The starting design was an 85-residue minibinder that rested its second and third helices against an acylphosphatase from Gammaproteobacteria.

Target sequence: MSRGADSGGSRASEGRVEGRVQGVSFRAAMQAAARRCGAAGWVRNRPDGSVEFLVQGDAAAVQAMLDWARRGPPGASVDAFNARETDPSPGLTDFEVRF

Starting binder sequence: LSPAMRRLARKYLRKGKRTLRKAGKSEKVVRYKARLLRKNIVYFDAQPGATLKAGAEFAKMFILDFVDDAKHVDLDAEPDDGDDD

Modelled complex:
Amino acid sequence: MSRGADSGGSRASEGRVEGRVQGVSFRAAMQAAARRCGAAGWVRNRPDGSVEFLVQGDAAAVQAMLDWARRGPPGASVDAFNARETDPSPGLTDFEVRF
Amino acid sequence: LSPAMRRLARKYLRKGKRTLRKAGKSEKVVRYKARLLRKNIVYFDAQPGATLKAGAEFAKMFILDFVDDAKHVDLDAEPDDGDDD
Repeated sequence: MSRGADSGGSRASEGRVEGRVQGVSFRAAMQAAARRCGAAGWVRNRPDGSVEFLVQGDAAAVQAMLDWARRGPPGASVDAFNARETDPSPGLTDFEVRF
Repeated sequence: LSPAMRRLARKYLRKGKRTLRKAGKSEKVVRYKARLLRKNIVYFDAQPGATLKAGAEFAKMFILDFVDDAKHVDLDAEPDDGDDD
């Protein structure tokens, strides 16, 4: 059974970055980037030192956010990046920093 | 940086350094984190749509996220930012 192409609606991706990503204000910078790209979602620090996020929006916005997250803000060092598609969450309209 | 954004940067650099010192961070860490904050404020100001209000919110979030791996610090509880620009 083949996988159909998803050609409609909003897309969502969840992901994690590892490296020097906490203590460098990754979360604040990601929120600012999301507002520039028109993406909704959230970002939070995990106890294991990683940063976890969800980005949602049209395909171009989601891709721009994933590309941004691979680089990180000035001072960050992203050693590992993982992301996967997930179902869009209804009602997400802004990008939230979670503590 | 515009004069207003430069003033904002000085304000939050002072607050950030004080916060780190209260959290027991070494002067090496304080200098490093202060350089990161200044670099990120410059980067923020270069983006489309930067405003003083958004810049202040960014700098506050930067300091909170920045010291989140230490004890929580109430930035409003000790407002000692004698403004002498």

All structures and binding effects described here were predicted by computation, and none is an experimental finding.

From binder helix 2, K33 hydrogen-bonded to the backbone of target G23, L36 leaned on target V24, and K39, N40 and Y43 gathered around target P74. From helix 3, F58, M61 and F62 covered target S25, A28, A29, V97 and F99, while D65 and D68 formed salt bridges with target R27. Each candidate was made from the best design so far and compared with it.

The first candidate, F66Y, changed a helix 3 phenylalanine that only grazed target S25. For the binder carrying it, predicted association with the target was on par with the starting design. The tyrosine found no lasting contact, so its hydroxyl probably had nothing to add, and the mutation was not kept.

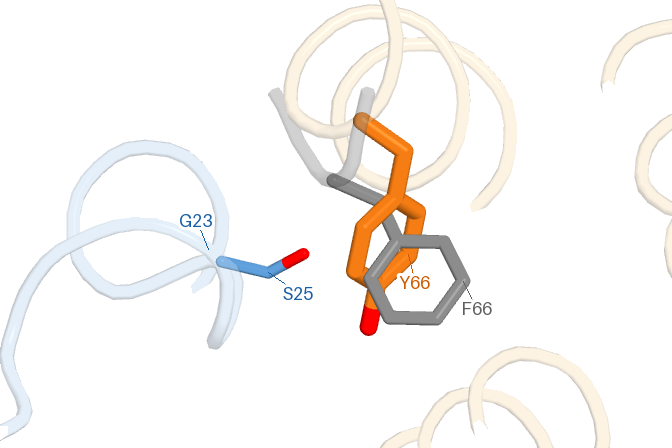
F66Y beside target G23 and S25, with the old side chain in gray, the new one in orange and target residues in blue. Each close-up shows one of several predicted models, with close polar atoms joined by dashes; the description keeps to bonds found in a majority of the models.

Y32E put an acid in place of a helix 2 tyrosine that brushed target V24. The resulting binder was predicted to be about as tight as the best design so far. The glutamate made no steady contact, and binder D68 lost its salt bridge with target R27. Neither loss seemed to matter much in this setting, and Y32 stayed.

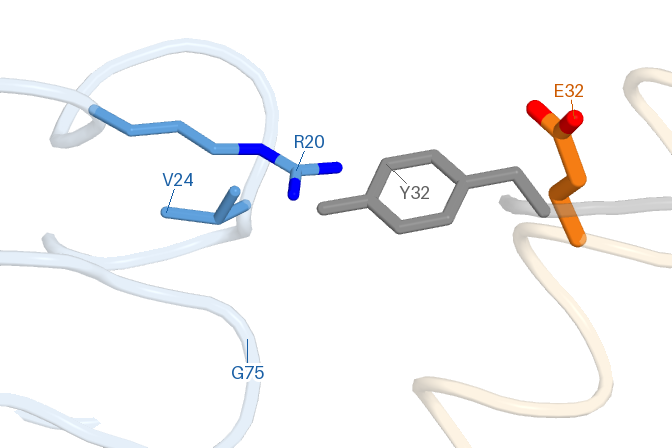
Y32E with target R20, V24 and G75.

K39R exchanged the helix 2 lysine lying against target P74 for another long, basic residue. Its computed effect on binding was neutral. The arginine only skimmed target P74 and G75, which suggests that its broader charged tip found no useful partner on this loop. The lysine was retained.

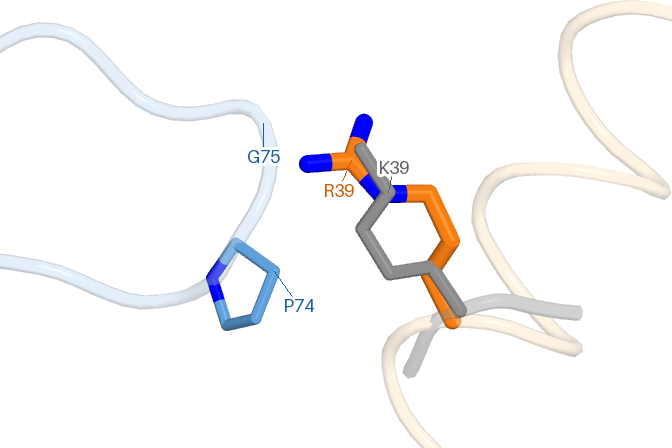
K39R next to target P74 and G75.

K71D reversed the charge of a helix 3 residue that had no steady contact with the target. Introducing it gave an improvement in predicted binding, and it was carried forward. D71 did not engage the target either, but binder D69 gained hydrogen bonds to the backbone of target V24 and S25, and binder H72 settled on target Q22, while binder D65 came off target S25. The added negative charge may have suited the arginine-bearing target surface and helped this end of the helix settle.

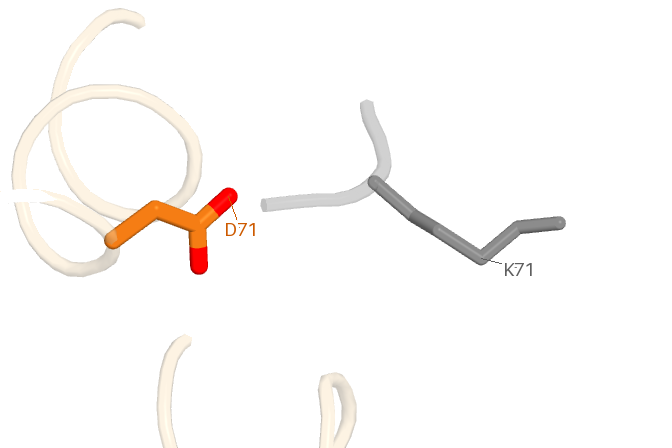
K71D, with the old binder laid onto the new pose and no target residue near enough to draw.

Next came M61R, at a methionine then touching target A28, Q31 and V97. It tended to leave modelled binding alone. The arginine lay along target Q31 and R35, bringing its positive charge close to that of R35. Repulsion may have offset whatever the new packing offered, and the mutation was set aside.

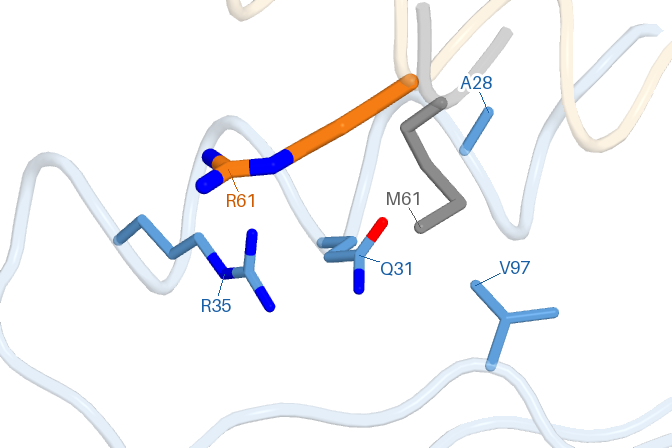
M61R among target A28, Q31, R35 and V97.

H72K replaced the histidine resting on target Q22. This variant's affinity was estimated to be close to that of the best design so far. The lysine held no steady contact and binder D69 lost its bonds to the target backbone, but binder M61 reached target F99 and binder D65 returned to target S25. These shifts plausibly balanced out, and H72 remained.

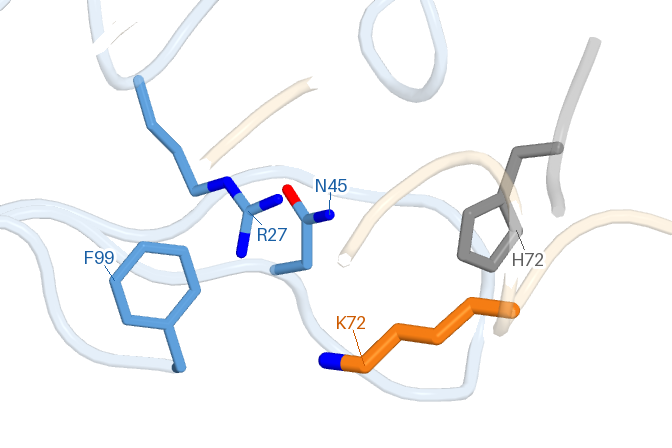
H72K with target R27, N45 and F99, the old binder laid onto the new pose.

F58H altered the helix 3 phenylalanine that sat against target A32. For the binder carrying it, association was predicted to be strongly disfavored relative to the best design so far, and it was dropped. The complex could not be modelled reliably, leaving no new contacts to inspect. A smaller, more polar ring was probably a poor cover for the alanine-rich face of the target helix.

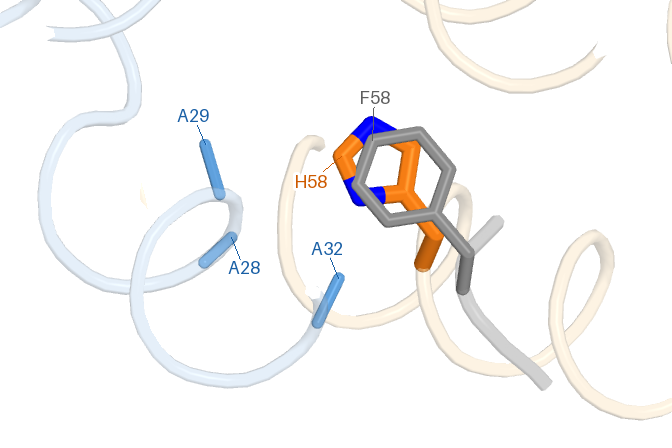
F58H with target A28, A29 and A32.

N40Y replaced an asparagine that touched target P74 and hydrogen-bonded to its backbone. The resulting binder was expected to hold the target about as tightly as the best design so far. The tyrosine bonded to the backbone of target V24 instead and spread over target S25, A29, P73 and P74, while binder E78 gained a salt bridge with target R20. The wider contact may only have compensated for the lost bond, and N40 was kept.

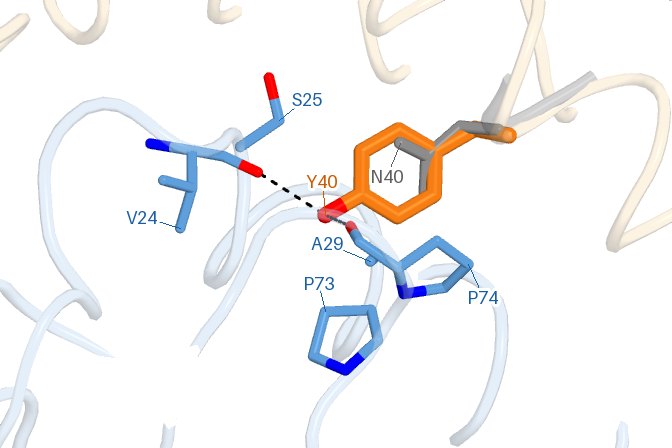
N40Y amid target V24, S25, A29, P73 and P74.

L36F put an aromatic ring where a helix 2 leucine met target V24. The predicted effect on binding was highly unfavorable, and the candidate was discarded. No dependable bound arrangement emerged. One reading is that the rigid, bulkier ring could not fit the space against the target loop that leucine filled.

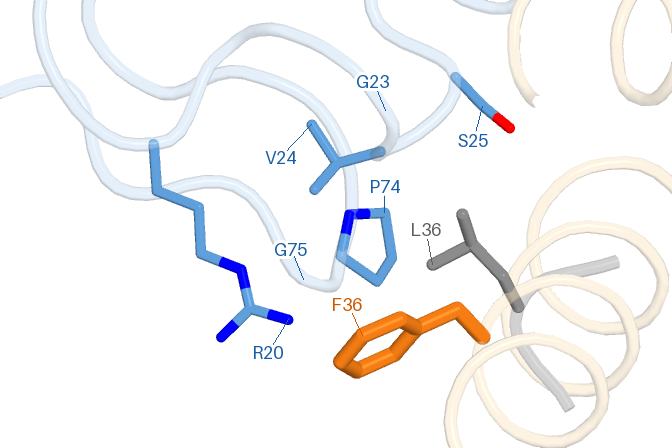
L36F with target R20, G23, V24, S25, P74 and G75.

L36V shortened the same leucine on target V24. Introducing it brought a steep decline in computed binding, so the leucine stayed. Again the binder's placement was uncertain. Valine is hydrophobic but has less reach and is less suited to a helix, so the position appeared to need leucine's shape as well as its nonpolar character.

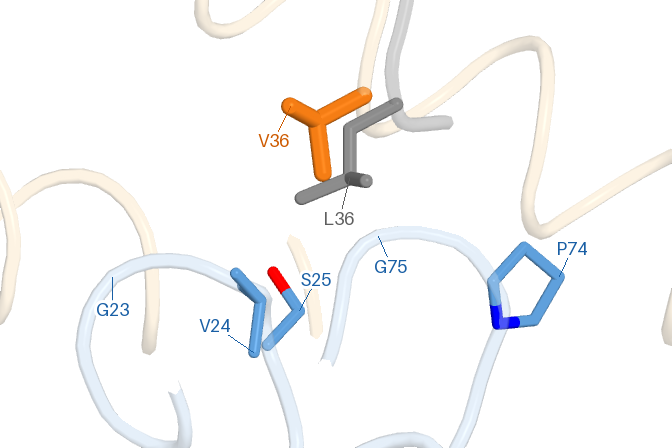
L36V with target G23, V24, S25, P74 and G75.

G55A added a methyl group to a helix 3 glycine with no lasting target contact. It tended to improve predicted binding, and it joined K71D in the best design so far. The alanine made no steady contact either, so the interface did not explain the gain. Alanine favors helices more than glycine does and may have steadied the turn leading to binder F58.

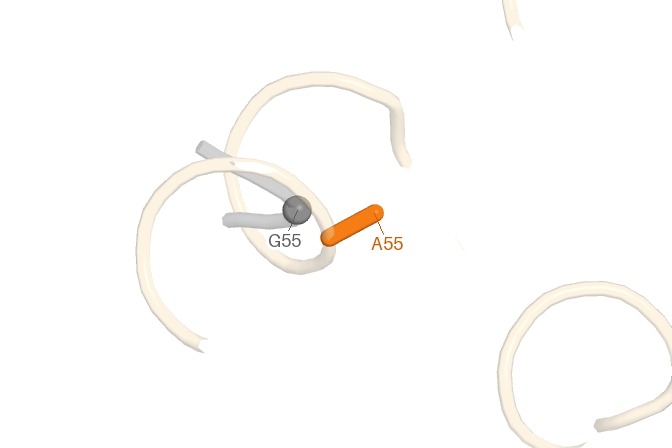
G55A, with no target residue close enough to be shown.

D65V removed a helix 3 aspartate that formed a salt bridge with target R27. The variant's affinity was estimated to be far higher than that of the best design so far, and the mutation was adopted. The valine nestled against target S25, R27 and F99. Binder K33 moved its hydrogen bond from target S25 to the G23 backbone, binder N40 bonded to the backbone of target P74, and binder Q47 met target R36, while binder M61 left target A32 and R35. Nonpolar packing beside the F99 ring was probably worth more than a partly buried charge pair.

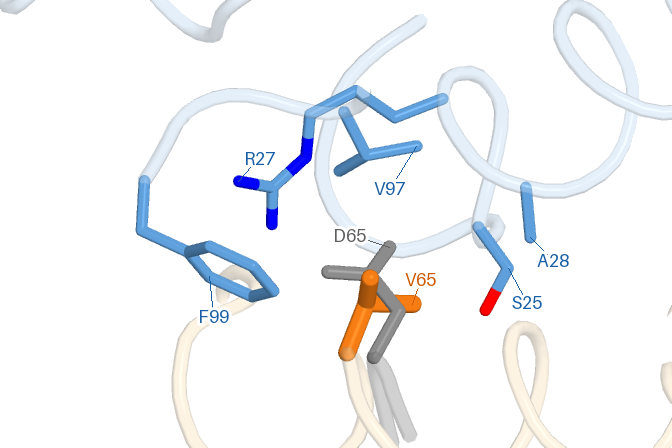
D65V with target S25, R27, A28, V97 and F99.

L36Q placed a polar amide at the leucine that lay on target V24. For this binder, modelled association was heavily disfavored relative to the best design so far, and it went no further. The glutamine still touched V24 and bonded to the backbone of target G23. Among other shifts, however, binder K33 and N40 lost their bonds to the target backbone and binder L64 left target F99. As with the other replacements here, the likely problem was the loss of leucine's particular nonpolar fit.

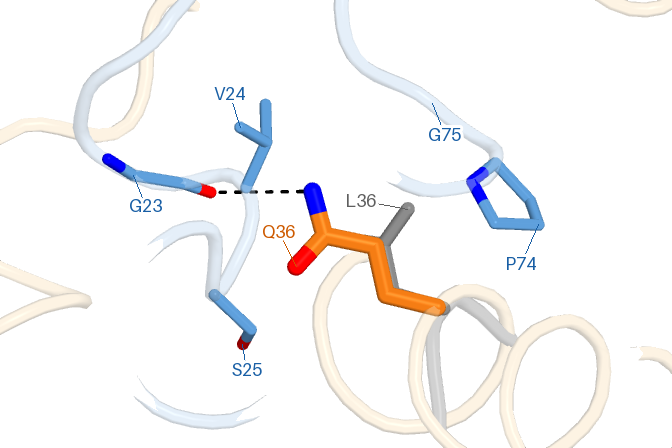
L36Q alongside target G23, V24, S25, P74 and G75.

F62Y added a hydroxyl to the helix 3 ring pressed against target S25 and A28. The result was predicted to be a much looser binder than the best design so far and was not kept. The tyrosine touched the same residues, so the contacts offered no explanation. Burying a hydroxyl without a hydrogen-bond partner was one possible cost.

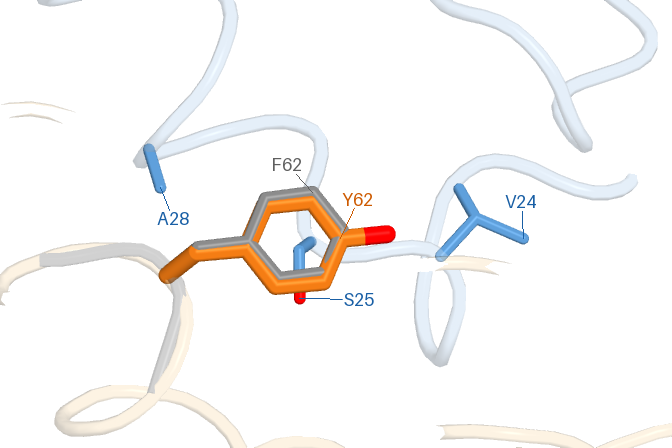
F62Y near target V24, S25 and A28.

D76R reversed the charge of an aspartate in the binder's acidic tail that lightly touched target R20. The computed effect on binding was very unfavorable, and D76 stayed. The variant could not be placed on the target with any certainty. An arginine here may have turned attraction to target R20 into repulsion, which can matter even with little direct contact.

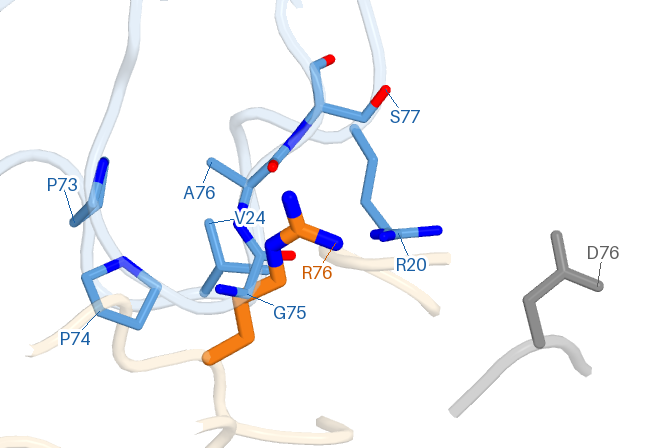
D76R laid onto the earlier design's pose, with target R20, V24, P73, P74, G75, A76 and S77.

F58W enlarged the ring that by then covered target A28, A29 and A32. Introducing it produced a decline in predicted binding, and it was rejected. The tryptophan kept only A32, although binder Y43 gained a hydrogen bond to target W68. Taken with F58H, this suggested that the alanine patch suited phenylalanine in both size and polarity.

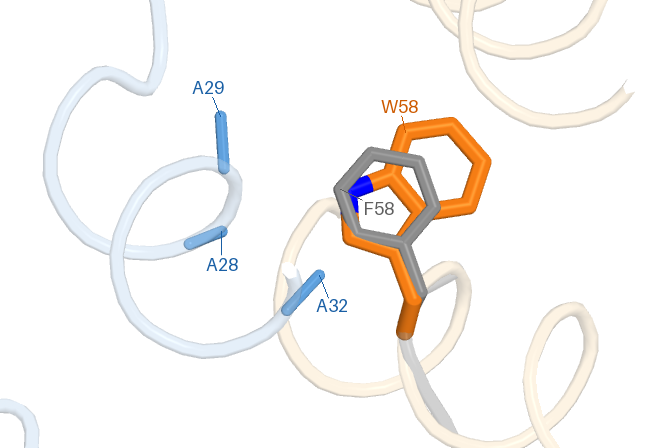
F58W facing target A28, A29 and A32.

K33F replaced the helix 2 lysine that hydrogen-bonded to the backbone of target G23. It tended to improve modelled binding and was carried forward. The phenylalanine had no steady target contact of its own. Elsewhere, binder Y32 gained a hydrogen bond to target R20, binder M61 met target F99, and binder V65 reached target A28 as binder F62 left it. The benefit therefore seemed indirect, perhaps arising from a small reseating of the helices.

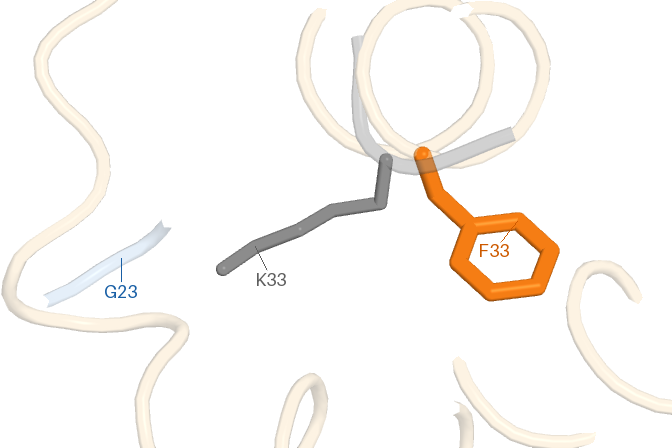
K33F with target G23.

The best design overall was K33F+G55A+D65V+K71D, which was predicted to bind far better than the starting design and had a confidently modelled interface.

Final binder sequence: LSPAMRRLARKYLRKGKRTLRKAGKSEKVVRYFARLLRKNIVYFDAQPGATLKAAAEFAKMFILVFVDDADHVDLDAEPDDGDDD

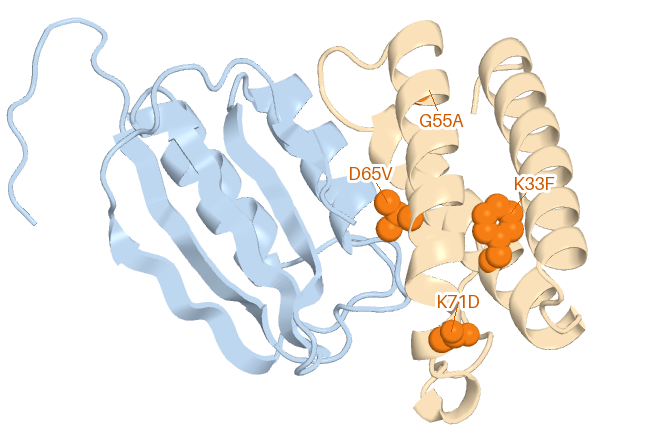
The whole final complex, with the target in pale blue, the binder in pale orange and the side chains that differ from the start as orange spheres.

For this target, the predictions favored a closely fitted nonpolar center: binder L36 on target V24, binder F58 over target A28, A29 and A32, binder F62 on target S25, and a compact hydrophobic residue, V65, against target R27 and F99. Around that center, binder N40 and Y43 held target P74, and binder M61 covered target V97 and F99. Acids suited the edge, where binder D68 and D69 paired with target R27, and D69 also bonded to the backbone of target G23 and S25. Away from direct contact, the predictions preferred phenylalanine at binder position 33, alanine at 55 and aspartate at 71.

Binder positions 32, 39, 40, 61, 66 and 72 each tolerated the one substitution tried, without predicted gain. The changes to avoid, according to the predictions, were a bulkier, shorter or polar residue at binder position 36, a larger or more polar ring at 58, a hydroxyl on the ring at 62, and a positive charge at 76, near target R20.